# Mutating a minibinder against a bacteriocin immunity protein

Our target is a bacteriocin immunity protein from Bacillota.

Target sequence: MFIDKEVAAVRKAKEKELLHLLQEVYHLDTTKKDEKFSQLILSTVYKIENGKNASIECVRLIPFLNQYLLSAPSKELVDLQTFLQRESNFYRGWISFFSWF

Starting binder: SPVLSADDERELFEYFIEQWEIRAKYLSGKSREELLRAIAFMKREFAKSGSIDATLEALAKEFPQYRERVEEALAQN

Here is the predicted structure of the unmutated complex.
Amino acid sequence: MFIDKEVAAVRKAKEKELLHLLQEVYHLDTTKKDEKFSQLILSTVYKIENGKNASIECVRLIPFLNQYLLSAPSKELVDLQTFLQRESNFYRGWISFFSWF
Amino acid sequence: SPVLSADDERELFEYFIEQWEIRAKYLSGKSREELLRAIAFMKREFAKSGSIDATLEALAKEFPQYRERVEEALAQN
């Protein structure tokens, strides 16, 4: 509802960094060959551009990225993973509780 | 540390509940019933408080099988 100016600026900067990292991953040849992963990246970009909270999208994305990294490691994927881990760490207790195996 | 708005915390709670609802589809019998009861309980508690922490605290009281996991989760935050 109401987001003050400093919170809005931090949220915007976080969105910008995440969108940049997603763009770099999206353009990898390995990503282009994997239709499901390509669509996941594209849908994440779409959600953020349409106002979804970037921190929430980090939480959603991290398990898929972790799985993909095992099969197709790259600097761009590691940079994205590092960002996702940093941004989701604030919610790690909730994630651990709800991420029943 | 980032502060979640009420709307963002609700969106995150709904995401977590969705994962449990998906998981319930792959359970049957007593296990499914117990999970669905926990889901329904958490939805009611979150509607009251707007807080994931408060919802988990209430869950631990009502569903003792989750108490230890809730305590561990809350200690990490």

Every structure and every effect on binding here is a model's prediction, plausible perhaps, but never measured.

## Trial 1: L4A, L12Y and R23M

We begin with three binder residues. Leu4 touches the target's Tyr91 and Trp94, Leu12 touches those two plus Ile56 and Val59, and Arg23 lies against Phe101. With L4A, L12Y and R23M, computed binding drops sharply. The model cannot place this binder with confidence, so we have no contacts to interpret.

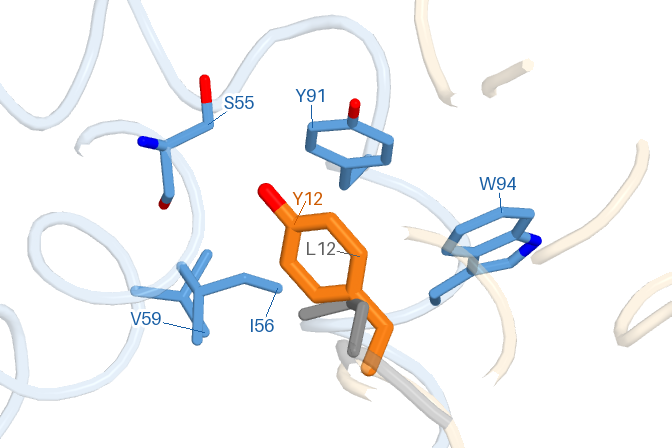
L12Y near target Ile56, Val59, Tyr91 and Trp94, with the old side chain gray, the new one orange and target residues blue. These views use one predicted model apiece and draw its polar contacts as dashes; a bond that most other predictions lack is treated as absent in the text.

## Trial 2: R23L, I52L and V70I

The binder's Arg23, Ile52 and Val70 meet the target's Phe101, Trp94 and Phe97, respectively. The triple mutant is predicted to bind much worse. Leu23 shifts to target Trp100, while the other two keep their partners and Leu52 adds Phe98. We might suspect the missing arginine, but cannot separate the mutations.

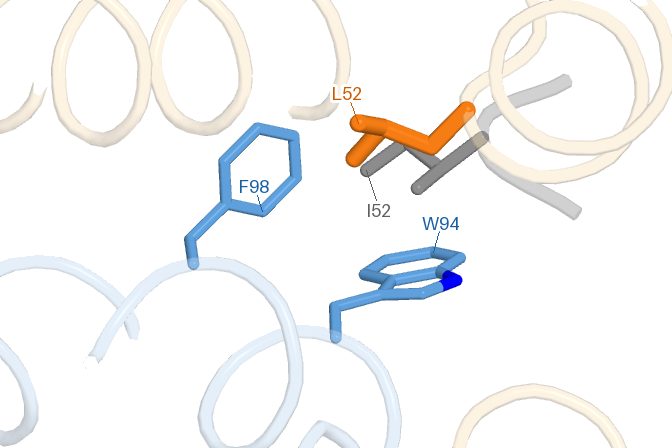
I52L beside target Trp94 and Phe98.

## Trial 3: W20V

Binder Trp20 rests on the target's Phe97 and Phe98 and hydrogen-bonds to the Phe98 backbone. Shrink it to valine, and predicted binding is improved, giving us a new incumbent. Val20 touches target Phe98 and Phe101, and binder Phe13 and Ile52 now reach Phe98 too. The smaller side chain probably lets that ring settle among the binder's helices.

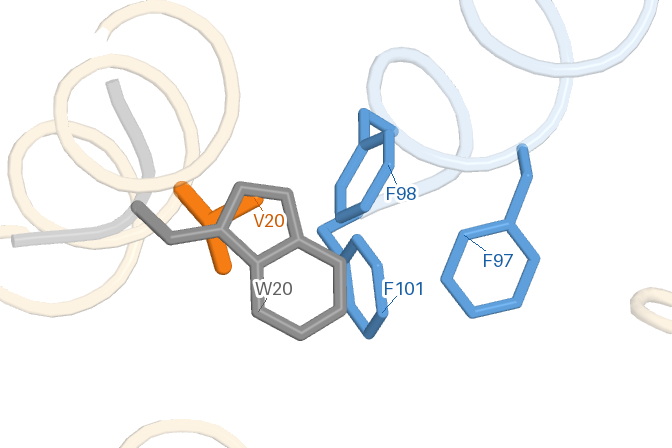
W20V with target Phe97, Phe98 and Phe101.

## Trial 4: F16M

Next, methionine replaces binder Phe16, which contacts the target's Trp94, Ile95 and Phe98. Computed binding goes down. Met16 keeps both aromatic partners but misses Ile95, so the flexible chain may fill this space less well.

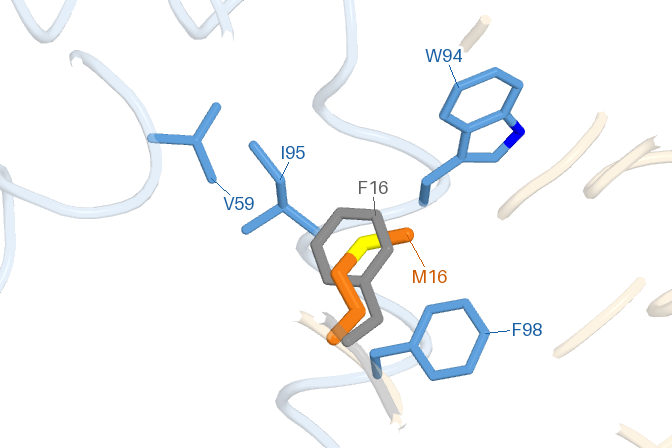
F16M among target Val59, Trp94, Ile95 and Phe98.

## Trial 5: R69K

Binder Arg69 lies along the target's Phe97 and Trp100. With lysine, predicted binding is essentially unchanged, and the incumbent stays. Lys69 keeps both contacts and adds a hydrogen bond to target Ser96. Either long, positive side chain seems to serve.

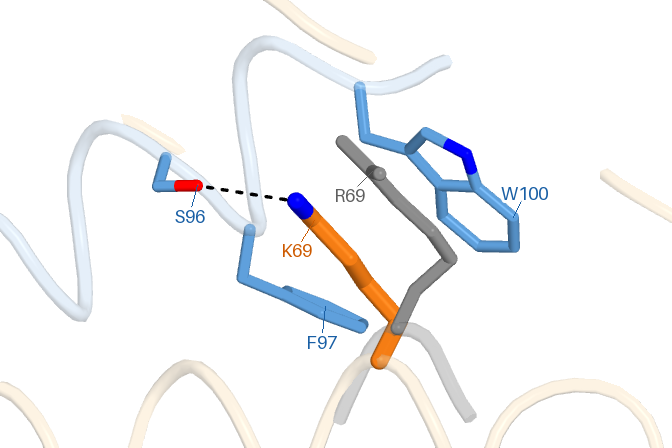
R69K beside target Ser96, Phe97 and Trp100.

## Trial 6: E11W and D53M

Binder Glu11 forms salt bridges with the target's Lys52 and Arg60, touches Ile56 and sits near Glu57. Binder Asp53 hydrogen-bonds to target Trp94. Mutating both makes binding much less likely, by the model. Trp11 retains only Ile56, and Met53 just grazes Trp94. Losing the polar pairings is a plausible cause, though we cannot divide the blame.

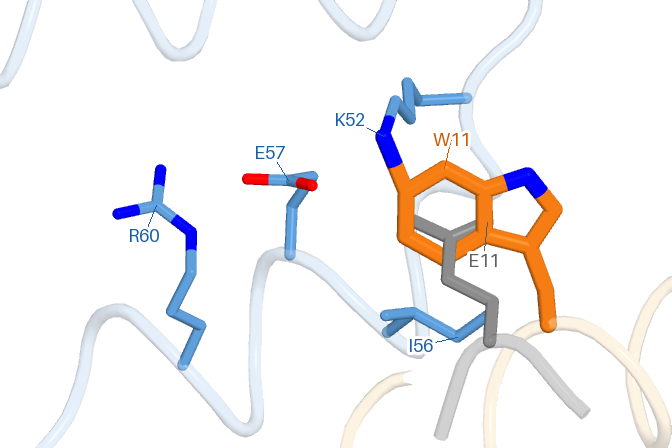
E11W with target Lys52, Ile56, Glu57 and Arg60.

## Trial 7: R23F

In the incumbent, Arg23 leans on the target's last residue, Phe101, and hydrogen-bonds to its backbone. Phenylalanine here is predicted to bind much worse. It still touches Phe101 but cannot make that bond, and binder Phe13 and Ile52 leave target Phe98. The end of the target chain may prefer a polar, positive partner.

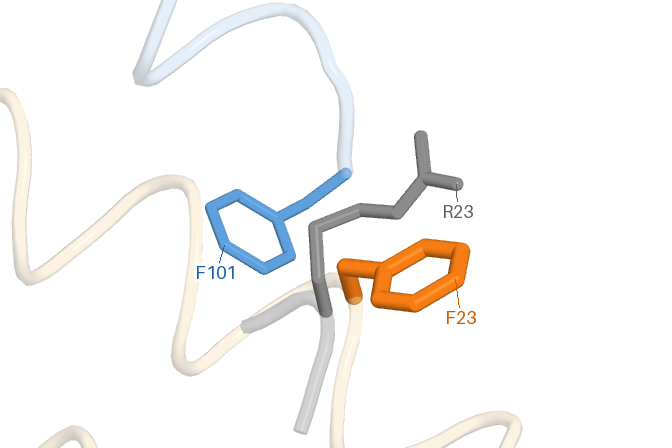
R23F next to target Phe101.

## Trial 8: Y15D

Binder Tyr15 covers the target's Val59 and Arg60. Put in aspartate, and computed binding falls steeply. Asp15 reaches only Arg60, and neighboring contacts rearrange. A short acid presumably cannot replace the ring's broad surface.

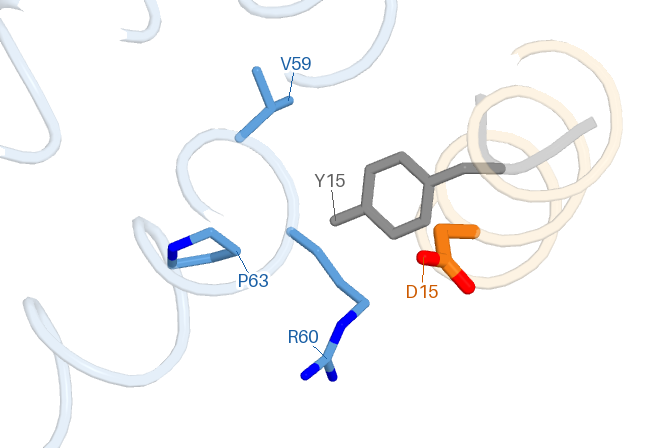
Y15D near target Val59, Arg60 and Pro63.

## Trial 9: Y15D, Y66F and Q76Y

Now Y15D is joined by mutations at binder Tyr66, which touches target Trp100 and Phe101, and binder Gln76, which touches target Gly93 and makes a backbone hydrogen bond with Arg92. Predicted binding is greatly reduced. Phe66 keeps its partners, Tyr76 lies on Arg92 and Gly93, and Asp15 even forms a salt bridge with target Arg60. That bridge apparently does not make up for the lost ring.

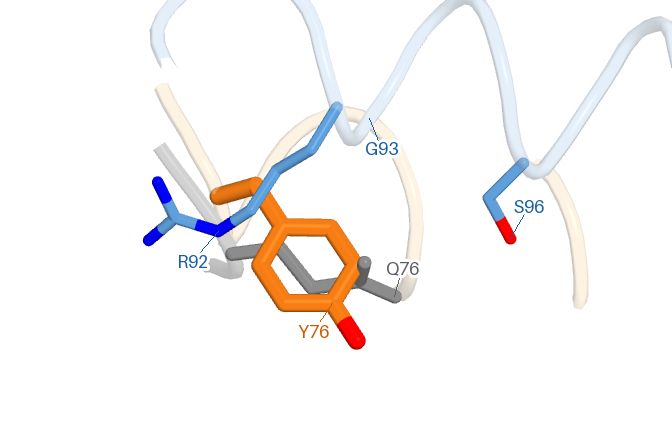
Q76Y beside target Arg92, Gly93 and Ser96.

## Trial 10: F13Y and V20F

Binder Phe13 and Val20 share the target's Phe98, and Val20 also meets Phe101. The double mutant is predicted to bind worse. Tyr13 has no lasting contact, while Phe20 takes target Phe97 and Phe98, as tryptophan did. That fits a preference for a small residue at position 20, though F13Y may contribute.

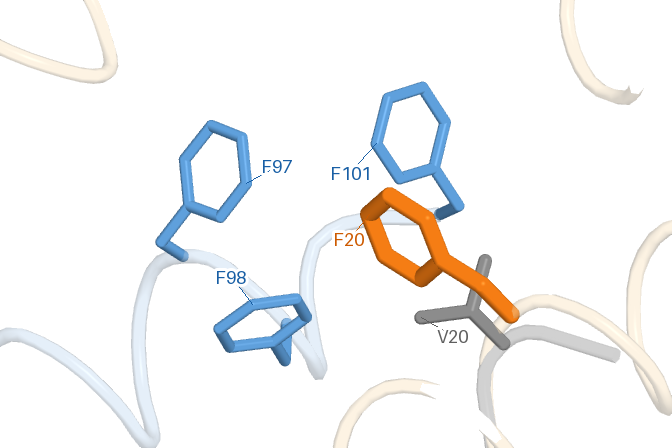
V20F with target Phe97, Phe98 and Phe101.

## Trial 11: E11D and N77Q

Here we shorten binder Glu11, partner of the target's Lys52 and Arg60, and lengthen binder Asn77, which hydrogen-bonds to the backbone of target Gly93. Computed binding goes up, and both mutations enter the incumbent.

Asp11 keeps only the Lys52 bridge and is no longer close to the target's negative Glu57. Gln77 brushes target Phe90, Gly93 and Trp94, and binder Val3 gains a backbone hydrogen bond with target Arg11. Less charge repulsion could explain the gain, but neither mutation is tested alone.

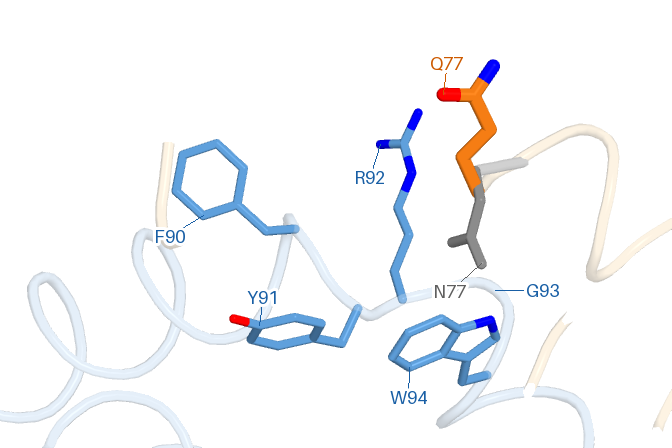
N77Q near target Phe90, Gly93 and Trp94.

## Trial 12: P2D, L4A and I52Y

Binder Pro2 touches the target's Phe90, Leu4 its Tyr91 and Trp94, and Ile52 its Trp94 and Phe98. With all three replaced, the model finds binding far less likely. Asp2 hardly reaches Phe90, Ala4 trades Trp94 for Phe90, and Tyr52 keeps the same partners. Looser loop packing or crowding by tyrosine could be responsible.

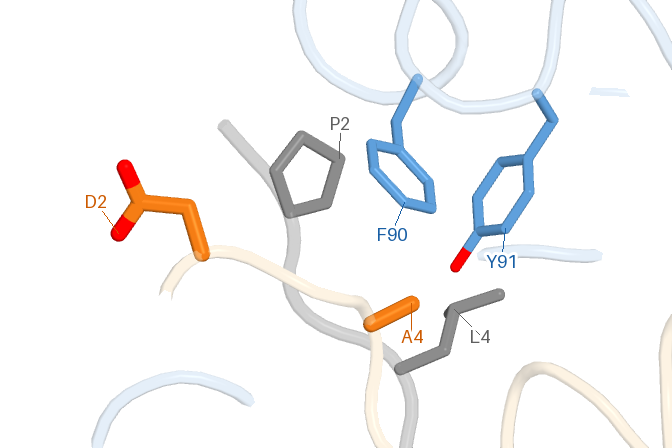
L4A and P2D near target Phe90 and Tyr91, with the old binder laid onto the new pose.

## Trial 13: T55V

Thr55, in the binder's third helix, has no consistent contact with the target. Valine leaves predicted binding about level and is not kept. It finds no regular partner either, which probably explains the indifference.

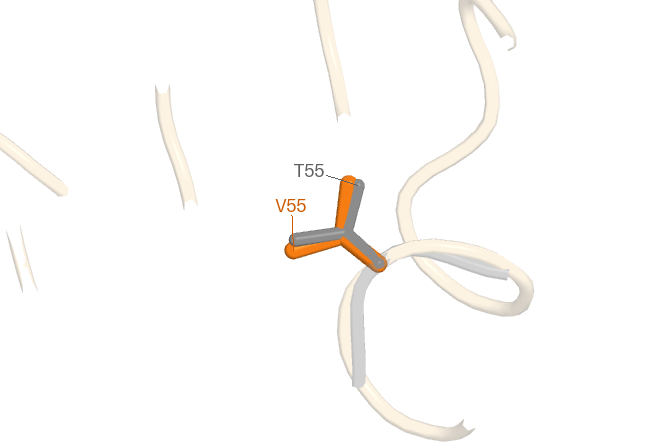
T55V, with no target residue close enough to draw.

## Trial 14: K48R and Q76A

Binder Lys48 makes no lasting target contact, and Gln76 only skims the target's Arg92, Gly93 and Ser96. After both mutations, computed binding holds steady, so the incumbent stands. Arg48 remains unengaged, and Ala76 makes a backbone hydrogen bond with Arg92. Neither original side chain seems essential.

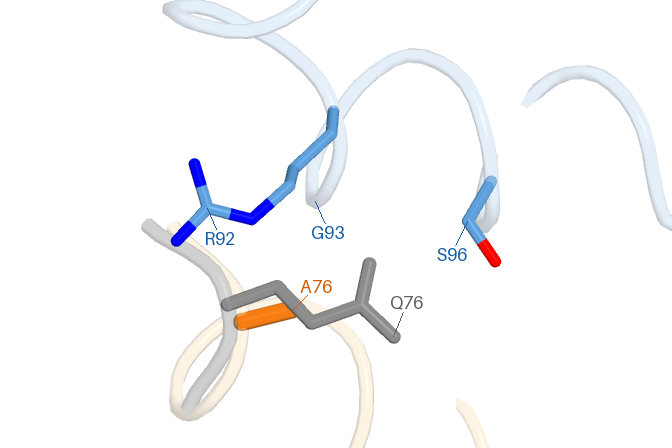
Q76A beside target Arg92, Gly93 and Ser96.

## Trial 15: D53E

Now we lengthen binder Asp53, which touches and hydrogen-bonds to target Trp94. Predicted binding is about the same, and we keep aspartate. Glu53 loses the bond and most of the contact, suggesting that this bond is dispensable.

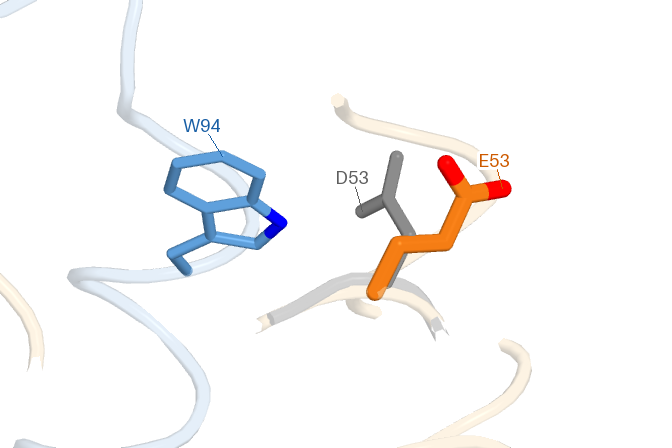
D53E next to target Trp94.

## Trial 16: P2Y, R23I and Y66I

Binder Pro2 sits on the target's Phe90, Arg23 on its Phe101, and Tyr66 on its Trp100 and Phe101. This triple mutant is predicted to bind far worse. No reliable arrangement emerges to explain why, although once again Arg23 is gone.

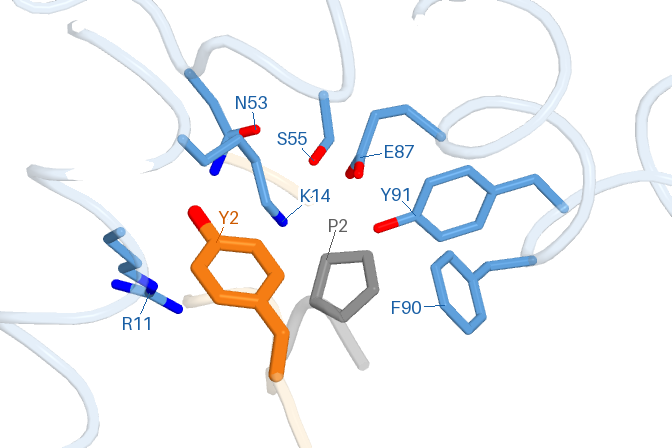
P2Y laid onto the earlier design's pose, near target Arg11, Lys14, Phe90 and Tyr91.

## Trial 17: F16V

We return to binder Phe16, against the target's Trp94, Ile95 and Phe98, and try valine. Computed binding goes down a long way. Val16 holds only Phe98 and is probably too short to span the patch.

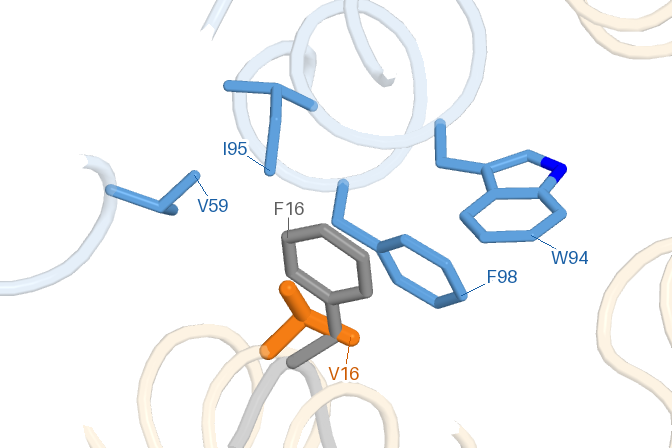
F16V among target Val59, Trp94, Ile95 and Phe98.

## Trial 18: D8E, F16L and R69K

Binder Asp8 hydrogen-bonds to the target's Asn53 and touches Ile56. Binder Phe16 occupies the patch we just saw, and Arg69 lies on target Phe97 and Trp100. Together, the three mutations improve predicted binding, and all are carried forward.

Glu8 keeps Asn53 and adds a salt bridge to target Arg11. Leu16 gives up target Trp94 but holds Phe98 and, unlike methionine or valine, Ile95. Lys69 again bonds to target Ser96. Since R69K alone was neutral earlier, the new bridge or leucine's fit seems the likelier cause.

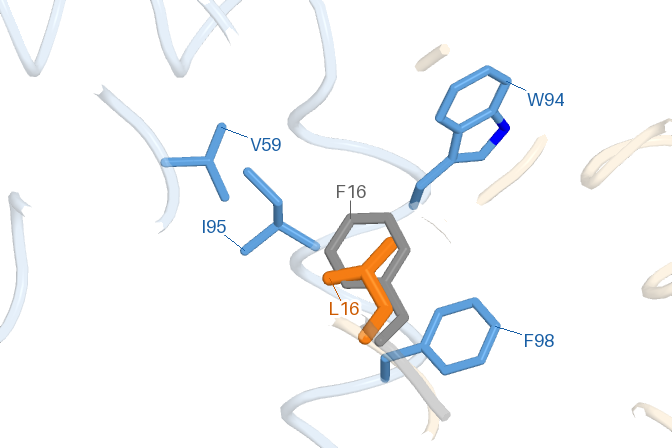
F16L among target Val59, Trp94, Ile95 and Phe98.

## Trial 19: P2E, Q76A and Q77A

Binder Pro2 touches target Phe90, and binder Gln76 makes a backbone hydrogen bond with target Arg92. The binder's Gln77 now bonds to the backbone of the target's Phe90, Gly93 and Trp94 while resting on Tyr91 and Trp94. Mutate all three, and predicted binding is reduced.

Glu2 gains salt bridges to target Arg11 and Lys14, and Ala76 keeps the backbone bond, but Ala77 loses its hold. Removing Gln77 may well be the main cost.

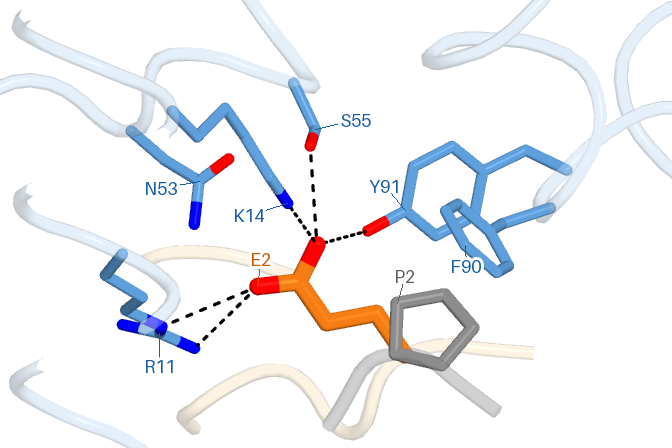
P2E near target Arg11, Lys14 and Phe90.

## The design with D8E, E11D, F16L, W20V, R69K and N77Q

The incumbent from trial 18 is our best design, predicted to bind far better than the start, with a confidently modelled interface.

Final sequence: SPVLSADEERDLFEYLIEQVEIRAKYLSGKSREELLRAIAFMKREFAKSGSIDATLEALAKEFPQYREKVEEALAQQ

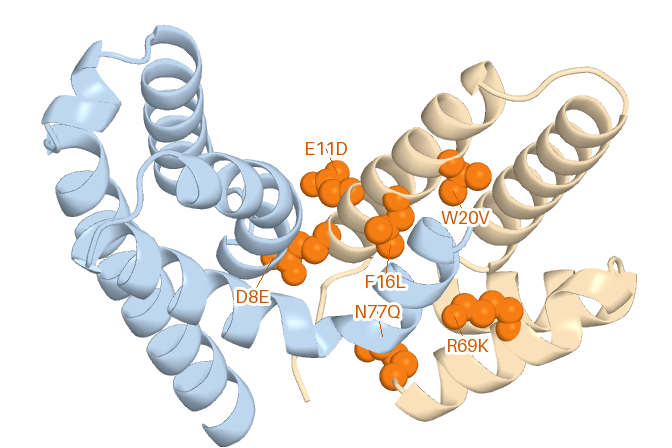
The whole complex, with the target pale blue, the binder pale orange and side chains that differ from the start as orange spheres.

So what does this target want? The predictions favor a hydrophobic cradle for its Trp94, Phe97, Phe98 and Phe101, built from binder positions including 12, 13, 16, 20, 52 and 56. Size matters here: position 20 does best with a small valine, and position 16 with leucine or phenylalanine, which reach target Ile95.

Around that core, they favor binder Tyr15 over target Val59 and Arg60, binder Arg23 at target Phe101, and either lysine or arginine at binder position 69. On the weaker evidence of combined mutations, they also favor binder Glu8 and Asp11 facing target Arg11 and Lys52, respectively, and binder Gln77 along the target's backbone.

By the model, we should avoid a hydrophobic residue at binder position 23, aspartate at 15, valine or methionine at 16, and a bulky ring at 20.